User: A glycine, the last of three in a row, forms the very tip of this target, a bacterial MoaD/ThiS family protein. How does an antibody Fv engage such a site?

Target: MTIRVLNYIYDDKRELTIEADAPLRVRDILNRASIPLDLFGMAIAGGKVLLLDDLVPPGSEVRLIPPVGGG

Starting Fv: VH: DVKLQESGGGLVQPGGSLKLSCAASGFTSDYYYDSWVRQTPEKRLEWVAYINQDNGRTYYPDTVKGRFTISRDNAKNTLYLQMNSLKEDTAMYYCARLYFRREAGPGMDVWGAGTTVTVSS VL: DIQMTQSPSSLSASLGGKVTITCKASQDVVNILAWYQHKPGKGPRLLIHYASTLQPGIPSRFSGSGSGRDYSFSISNLEPEDIATYYCLQLLRGSTFGGGTKLEIK

Predicted starting complex, target first:
């Protein structure tokens, strides 16, 4: 099963698919996407805000958002 | 419920400096950012500073970067905005707190009543 | 920078009526958009966050909708207390308020 990652931290709107057979923490997703943790503001999955230690289940779509005010 | 109260506004000459304060009182749930937002004489709202409560990182738009400094004294539950090299900065200045909730997303849902800064020749 | 174009800049409506205000972003803001009410002498009041989620305590006659770049805000059953200026705010990159809409009730 996969997690579809929509990366809004960078301007180019990158998309990444991660193979996952168990829930992943947002911090682990950022690491696999080679995104420094200090560029992370929040994530959105299933209409909910997720932070670094929140879990993203397999089969989910997650949107990665830069810090409020970041730029 | 938390209340925010700005102070320190006033009349200042171009090139001058001013320090704003925002005292917080009352009980609040966890929040993510303190902020300063200003309303210009043209009634436009503009953010001028954010500070992250967890890691202390600060953020500024280019219009004030290098001139304004946001800081916080947690022991006094007080937010500050140091403003230097003042120029086109006349506005009503508000402090506000940004909250996240799992099902709500971000929003500045607690605001002070504002303090006026006038930069005049 | 994300630009927010809010329309109209002012409008006048009758008590009991309905108004709609729009904000268009220069790029996708991923529903990270809020609507505020602002009255003179007070701080702004958050009405709606995440494009369509009503803040606790806000009457259901306020509503928001939209996605991508295009967002709308409506007030139905207008009351005298709704006389205010309304602003959208994107919080995806930096923060950008719309230019505001001054609502008058005739």
């Amino acid at each position: 099963m996969t997690i579809r990652v929509l990366n809004y931290i960078y301007d180019d709107k990158r998309e990444l698919t991660i193979e996952a057979d168990a829930p992943l923490r947002v911090r682990d997703i950022l690491n696999r996407a080679s995104i420094p943790l200090d560029l992370f503001g929040m994530a959105i999955a299933g209409g909910k805000v997720l932070l670094l230690d929140d879990l993203v289940p397999p089969g989910s779509e997650v949107r990665l958002i830069p810090p409020v005010g970041g730029g | 419920d938390v209340k925010l109260q700005e102070s320190g506004g006033g009349l200042v000459q171009p090139g001058g400096s001013l320090k704003l304060s925002c005292a917080a009182s009352g009980f609040t749930s966890d929040y993510y950012y303190d902020s300063w937002v200003r309303q210009t004489p043209e009634k436009r709202l503009e953010w001028v500073a954010y500070i992250n409560q967890d890691n202390g990182r600060t953020y500024y738009p280019d219009t004030v970067k290098g001139r304004f400094t946001i800081s916080r004294d947690n022991a006094k539950n007080t937010l500050y905005l140091q403003m230097n090299s003042l120029k086109e900065d006349t506005a009503m200045y508000y402090c506000a707190r940004l909250y996240f909730r799992r099902e709500a997303g971000p929003g500045m849902d607690v605001w002070g009543a504002g303090t006026t800064v006038t930069v005049s020749s | 920078d994300i630009q927010m174009t809010q329309s109209p800049s002012s409008l006048s409506a009758s008590l009991g009526g309905k108004v709609t205000i729009t904000c268009k972003a220069s790029q996708d803001v991923v529903n990270i958009l809020a609507w505020y009410q602002h009255k003179p002498g007070k701080g702004p009041r958050l009405l709606i966050h995440y494009a369509s989620t009503l803040q606790p305590g806000i009457p259901s006659r306020f509503s928001g909708s939209g996605s991508g770049r295009d967002y709308s805000f409506s007030i139905s059953n207008l009351e005298p207390e709704d006389i205010a200026t309304y602003y959208c705010l994107q919080l995806l990159r930096g923060s950008t308020f719309g230019g505001g809409t001054k609502l008058e009730i005739k």

Model: The structures here are models, so every effect on binding is a prediction too. The Fv meets the tail from P67 onward, a hydrophobic patch of M42, I44 and I65, and the Y8 to D11 loop. Binder residues carry VH or VL and are numbered sequentially along each chain; all others belong to the target. Each round edits the incumbent, the best design so far.

User: Does VH F100->Y, in CDR-H3, improve predicted binding, or is it a liability?

Model: Neither; it's neutral, and the start remains the incumbent. Both rings rest on M42 and L51. Tyrosine also reaches V49, apparently to little effect.

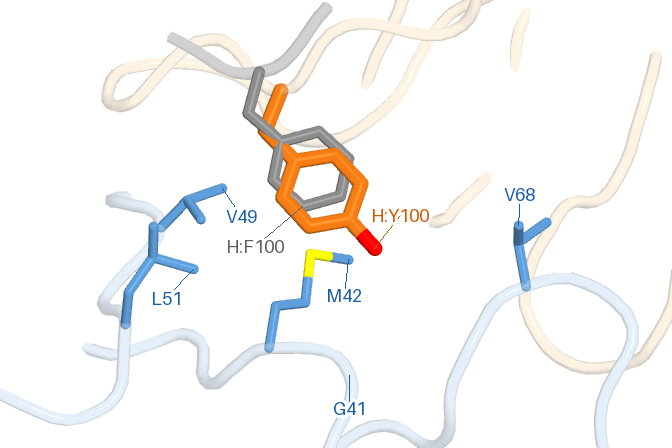
VH F100->Y near target M42, V49 and L51, with the old side chain gray, the new one orange and target residues blue. Each close-up shows one of several predicted models, with close polar atoms joined by dashes; the text goes by what most predictions agree on, which may be fewer bonds.

User: With VH R101->P in CDR-H3, plus VL R93->F and G94->P in CDR-L3, is the Fv predicted to bind less well than the incumbent?

Model: Yes, far less well, with no reliable placement on the target. VH R101 only grazes V49, but VL R93 hydrogen-bonds to the backbone of Y8, I9 and Y10 and pairs with D11, while VL G94 bonds backbone to backbone with G70. Phenylalanine lacks arginine's donors and charge, and proline has no backbone NH, though blame can't be apportioned.

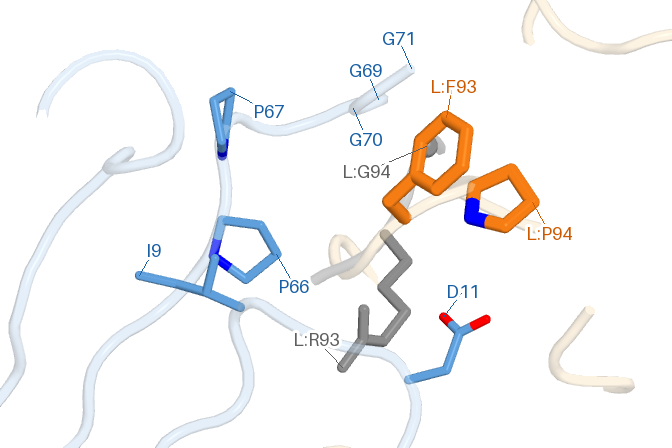
VL R93->F and G94->P near target I9, D11 and G70.

User: Is VH Y59->H with VL V30->I and L91->I a predicted improvement?

Model: No, it's on par, so the incumbent stays. In CDR-H2, histidine keeps G69 but gives up tyrosine's contacts with P67 and G70. VL I30, in CDR-L1, still meets Y8 and R63 and adds a backbone hydrogen bond to R63, while VL I91 sits closer against V68. Gains and losses may cancel.

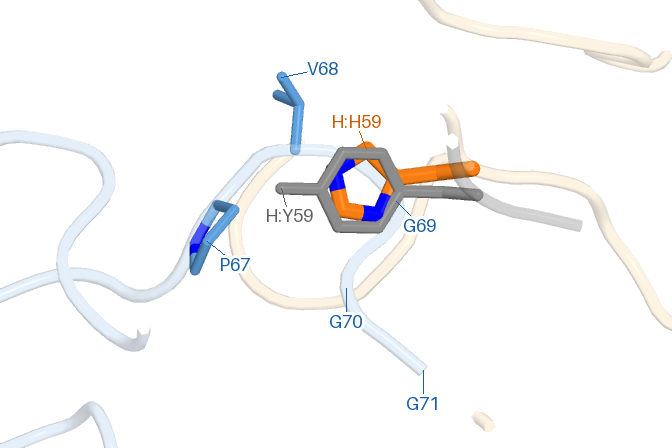
VH Y59->H beside target P67, G69 and G70.

User: Is VL G94->N expected to be affinity-enhancing or affinity-reducing?

Model: Expected to be enhancing, and it joins the incumbent. The backbone bond to G70 gives way to contact with G69 and a hydrogen bond to the backbone of G71. A small polar side chain plausibly suits a tail that offers only backbone.

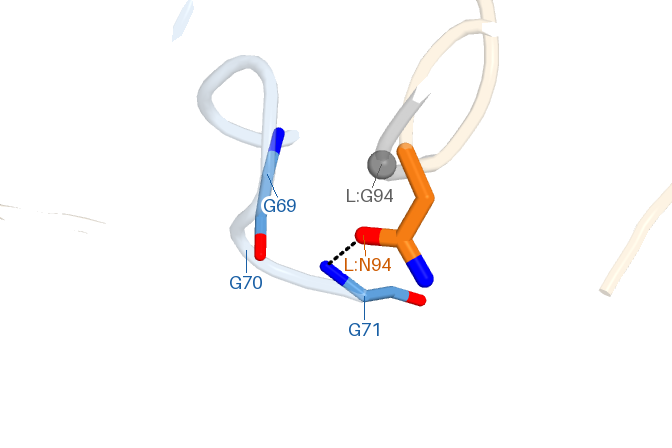
VL G94->N beside target G69, G70 and G71.

User: Does VH P106->F, in CDR-H3, show enhanced affinity in the models?

Model: Yes, enhanced, and it's carried forward. Proline touches M42, whereas phenylalanine spans M42 and V49, probably burying more hydrophobic surface. Elsewhere, VL D28 gains a salt bridge with K13, while the backbone bonds to V49 and G71 disappear.

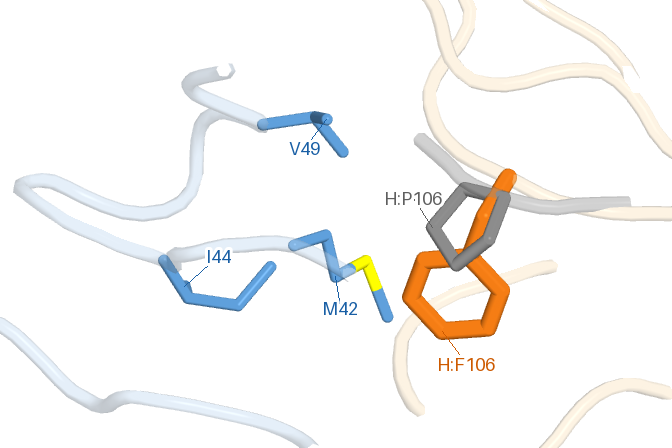
VH P106->F near target M42, I44 and V49.

User: Would VH R101->Y and R102->Y with VL L91->V be worth keeping?

Model: No, predicted binding declines sharply. VH 101 skims V49 either way, VH Y102 adds a hydrogen bond to its contact with K48, and VL V91 leans on V68. However, VH E103 loses its salt bridge with K48. Replacing two charged residues with rings may unsettle CDR-H3, but no edit is isolated.

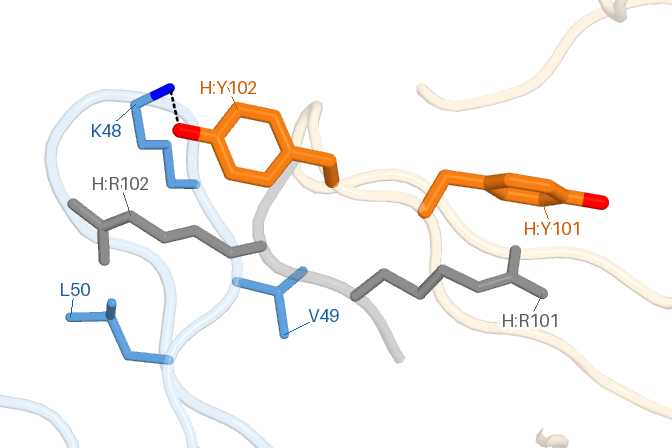
VH R101->Y and R102->Y near target K48, V49 and L50.

User: Does VH F106->G help predicted binding or hurt it?

Model: It's a major liability. The ring covers M42 and V49, while glycine makes no lasting contact, and CDR-H3 also lets go of K48. Lost hydrophobic cover and a looser loop are likely causes.

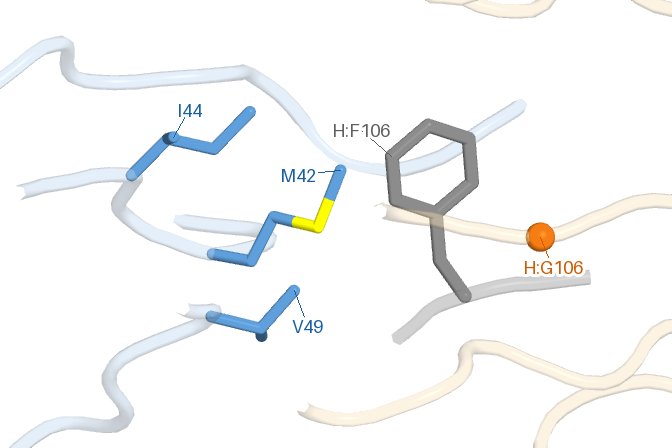
VH F106->G near target M42, I44 and V49.

User: Is VL T53->I, in CDR-L2, expected to bind less well?

Model: No, just as well, and the incumbent is unchanged. Threonine has no stable target contact and isoleucine merely brushes G47, so this position seems peripheral.

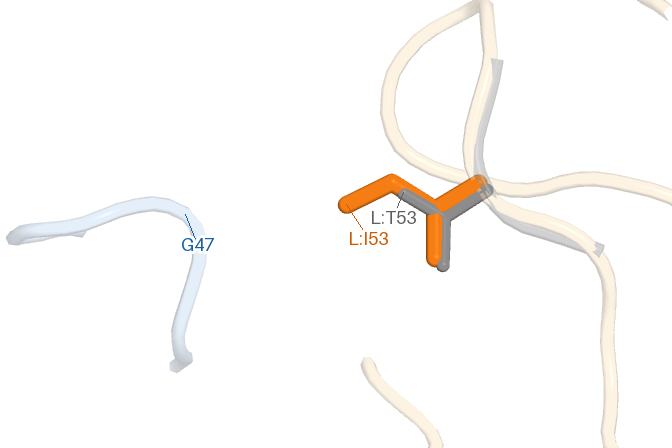
VL T53->I near target G47.

User: Do the models rate VH Y59->S with VL V30->L and R93->H an improvement?

Model: No, it's a big step backward. Serine keeps only G69, leucine keeps Y8 but loses R63, and histidine abandons both D11 and the Y8 to Y10 backbone. Shorter and mostly uncharged, histidine is a poor substitute for arginine. That makes it a suspect, though the other edits shed contacts too.

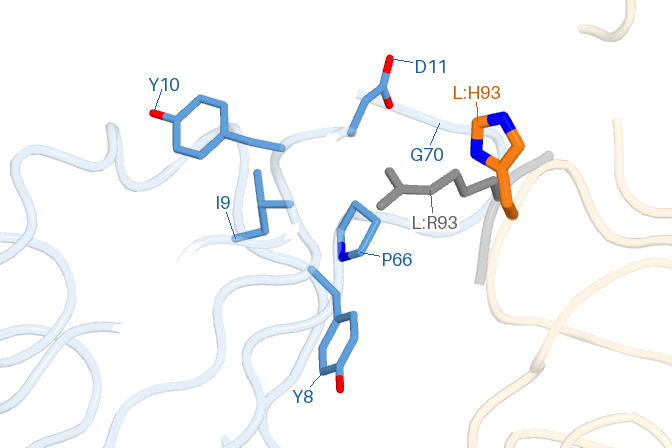
VL R93->H near target Y8, I9, Y10 and D11.

User: Is VH F106->I expected to raise or lower affinity?

Model: Expected to lower it, though less than glycine does. Isoleucine holds M42 but not V49. Since proline and glycine also trail phenylalanine, a broad ring appears to fit this patch best.

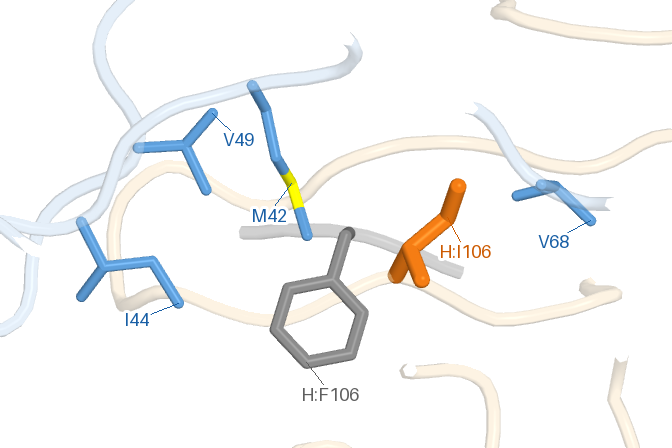
VH F106->I near target M42, I44 and V49.

User: Does VH Y59->G and L98->Y with VL N94->H show enhanced predicted affinity?

Model: No, greatly diminished. Glycine forfeits tyrosine's hold on P67, G69 and G70. In CDR-H3, VH Y98 meets V68 as leucine does, and VL H94 lies against G70 and G71, where asparagine now only skirts the tail. The K48 contacts also go. Losing the ring at VH 59 may matter, but this round can't single it out.

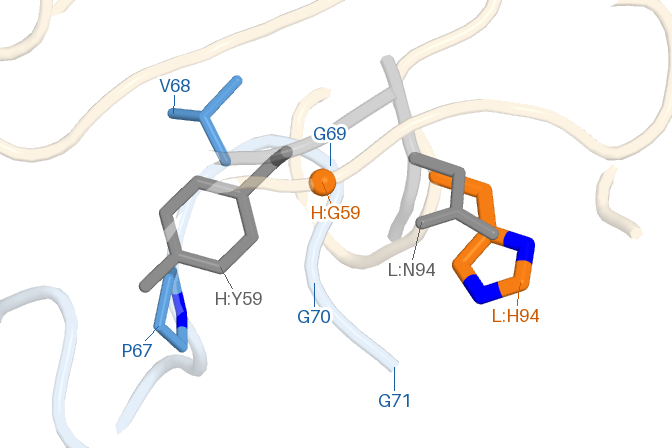
VL N94->H and VH Y59->G along target P67 to G71.

User: Would VH Y31->P, in CDR-H1, be worth adopting?

Model: No, modelled binding declines. Both residues contact L51, so the local picture doesn't explain it. Contacts with K48 and K13 are lost elsewhere, perhaps because proline shifts the loop and the pose.

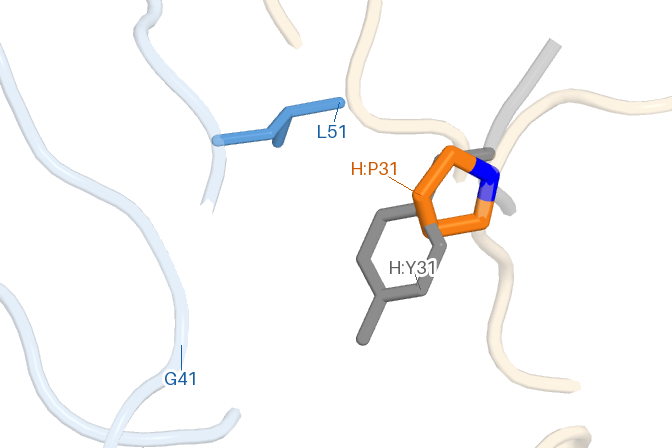
VH Y31->P near target G41 and L51.

User: Is VL L92->S, in CDR-L3, a predicted gain or a liability?

Model: It's a serious liability. Leucine nestles against I65, whereas serine hardly reaches I65 or P66. A small polar group probably leaves this hydrophobic spot poorly covered.

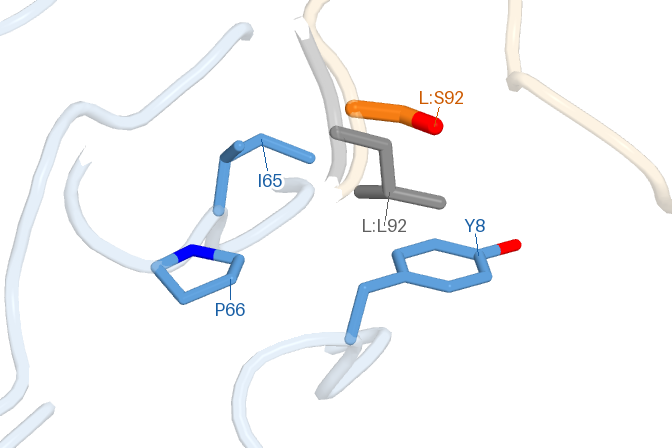
VL L92->S near target Y8, I65 and P66.

User: Is VH F100->I with VL V30->G and N94->G predicted to bind less well than the incumbent?

Model: No, it binds better in the models, and all three edits are kept. Isoleucine preserves the M42 contact. VL G30 trades side-chain contact with Y8 and R63 for a backbone hydrogen bond to R63, and the restored VL G94 regains its bond to G70.

New hydrogen bonds link VH Y33 to the V68 backbone, VH R57 to the D38 backbone, and VL D28 to Y8. Smaller side chains may let the Fv settle differently, though no single edit earns the credit. The K48 salt bridge is lost here too, so it seems dispensable.

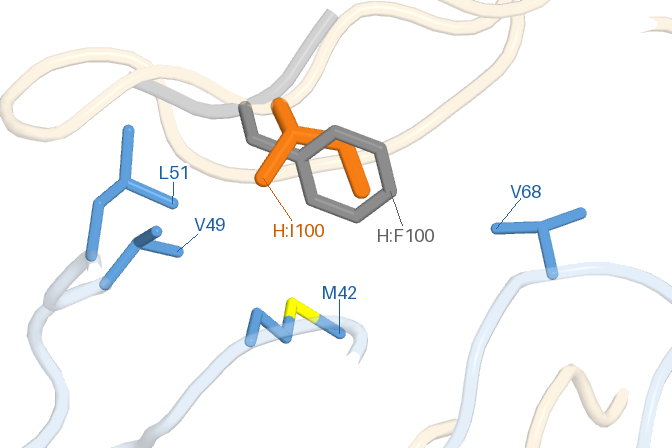
VH F100->I near target M42, V49 and L51.

User: Is VL N31->S, L91->V and L92->N an improvement in predicted binding?

Model: No, it's a large step backward. VL 31, in CDR-L1, stays at the fringe of R63, and VL 91 only lightly touches the target either way. VL L92 covers Y8, I65 and P66, but asparagine retains just Y8. That echoes the serine result and points to VL 92, although the edits come together.

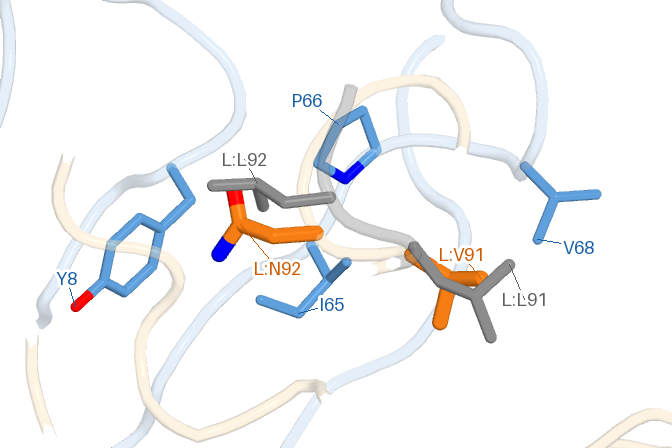
VL L92->N and L91->V near target Y8, I65, P66 and V68.

User: Which design comes out best overall?

Model: The one differing from the start by VH F100->I, VH P106->F and VL V30->G. It is predicted to bind far better than the starting Fv, with a confidently modelled interface.

Final Fv: VH: DVKLQESGGGLVQPGGSLKLSCAASGFTSDYYYDSWVRQTPEKRLEWVAYINQDNGRTYYPDTVKGRFTISRDNAKNTLYLQMNSLKEDTAMYYCARLYIRREAGFGMDVWGAGTTVTVSS VL: DIQMTQSPSSLSASLGGKVTITCKASQDVGNILAWYQHKPGKGPRLLIHYASTLQPGIPSRFSGSGSGRDYSFSISNLEPEDIATYYCLQLLRGSTFGGGTKLEIK

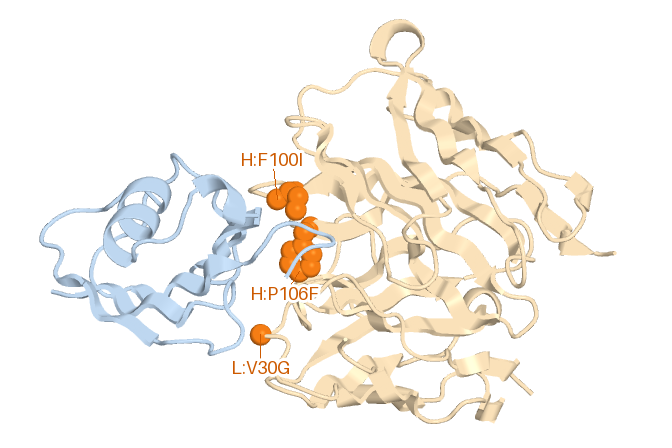
The final complex, with the target pale blue, the binder pale orange and side chains that differ from the start as orange spheres.

User: What does this target want from a binder?

Model: The predictions favor hydrophobic cover over M42, I44 and I65. The clearest evidence supports an aromatic ring at VH 106 and leucine at VL 92, which are flanked by VH I100 and VL I32.

Along the tail, they favor a cradle of VH Y33, W47, Y50, Y59 and L98, with glycine or asparagine at VL 94 for backbone hydrogen bonding. Glycine at VL 30 works alongside VH I100 and VL G94.

The best model also sets arginines against acidic residues: VH R57 with D38, VH R102 with D54, and VL R93 with D11 and the nearby backbone. These are sensible to keep, though none is tested alone.

The predictions argue against shrinking VH 106, making VL 92 small and polar, or putting proline at VH 31. Less certainly, they discourage replacing VL R93 or cutting VH Y59 down to serine or glycine.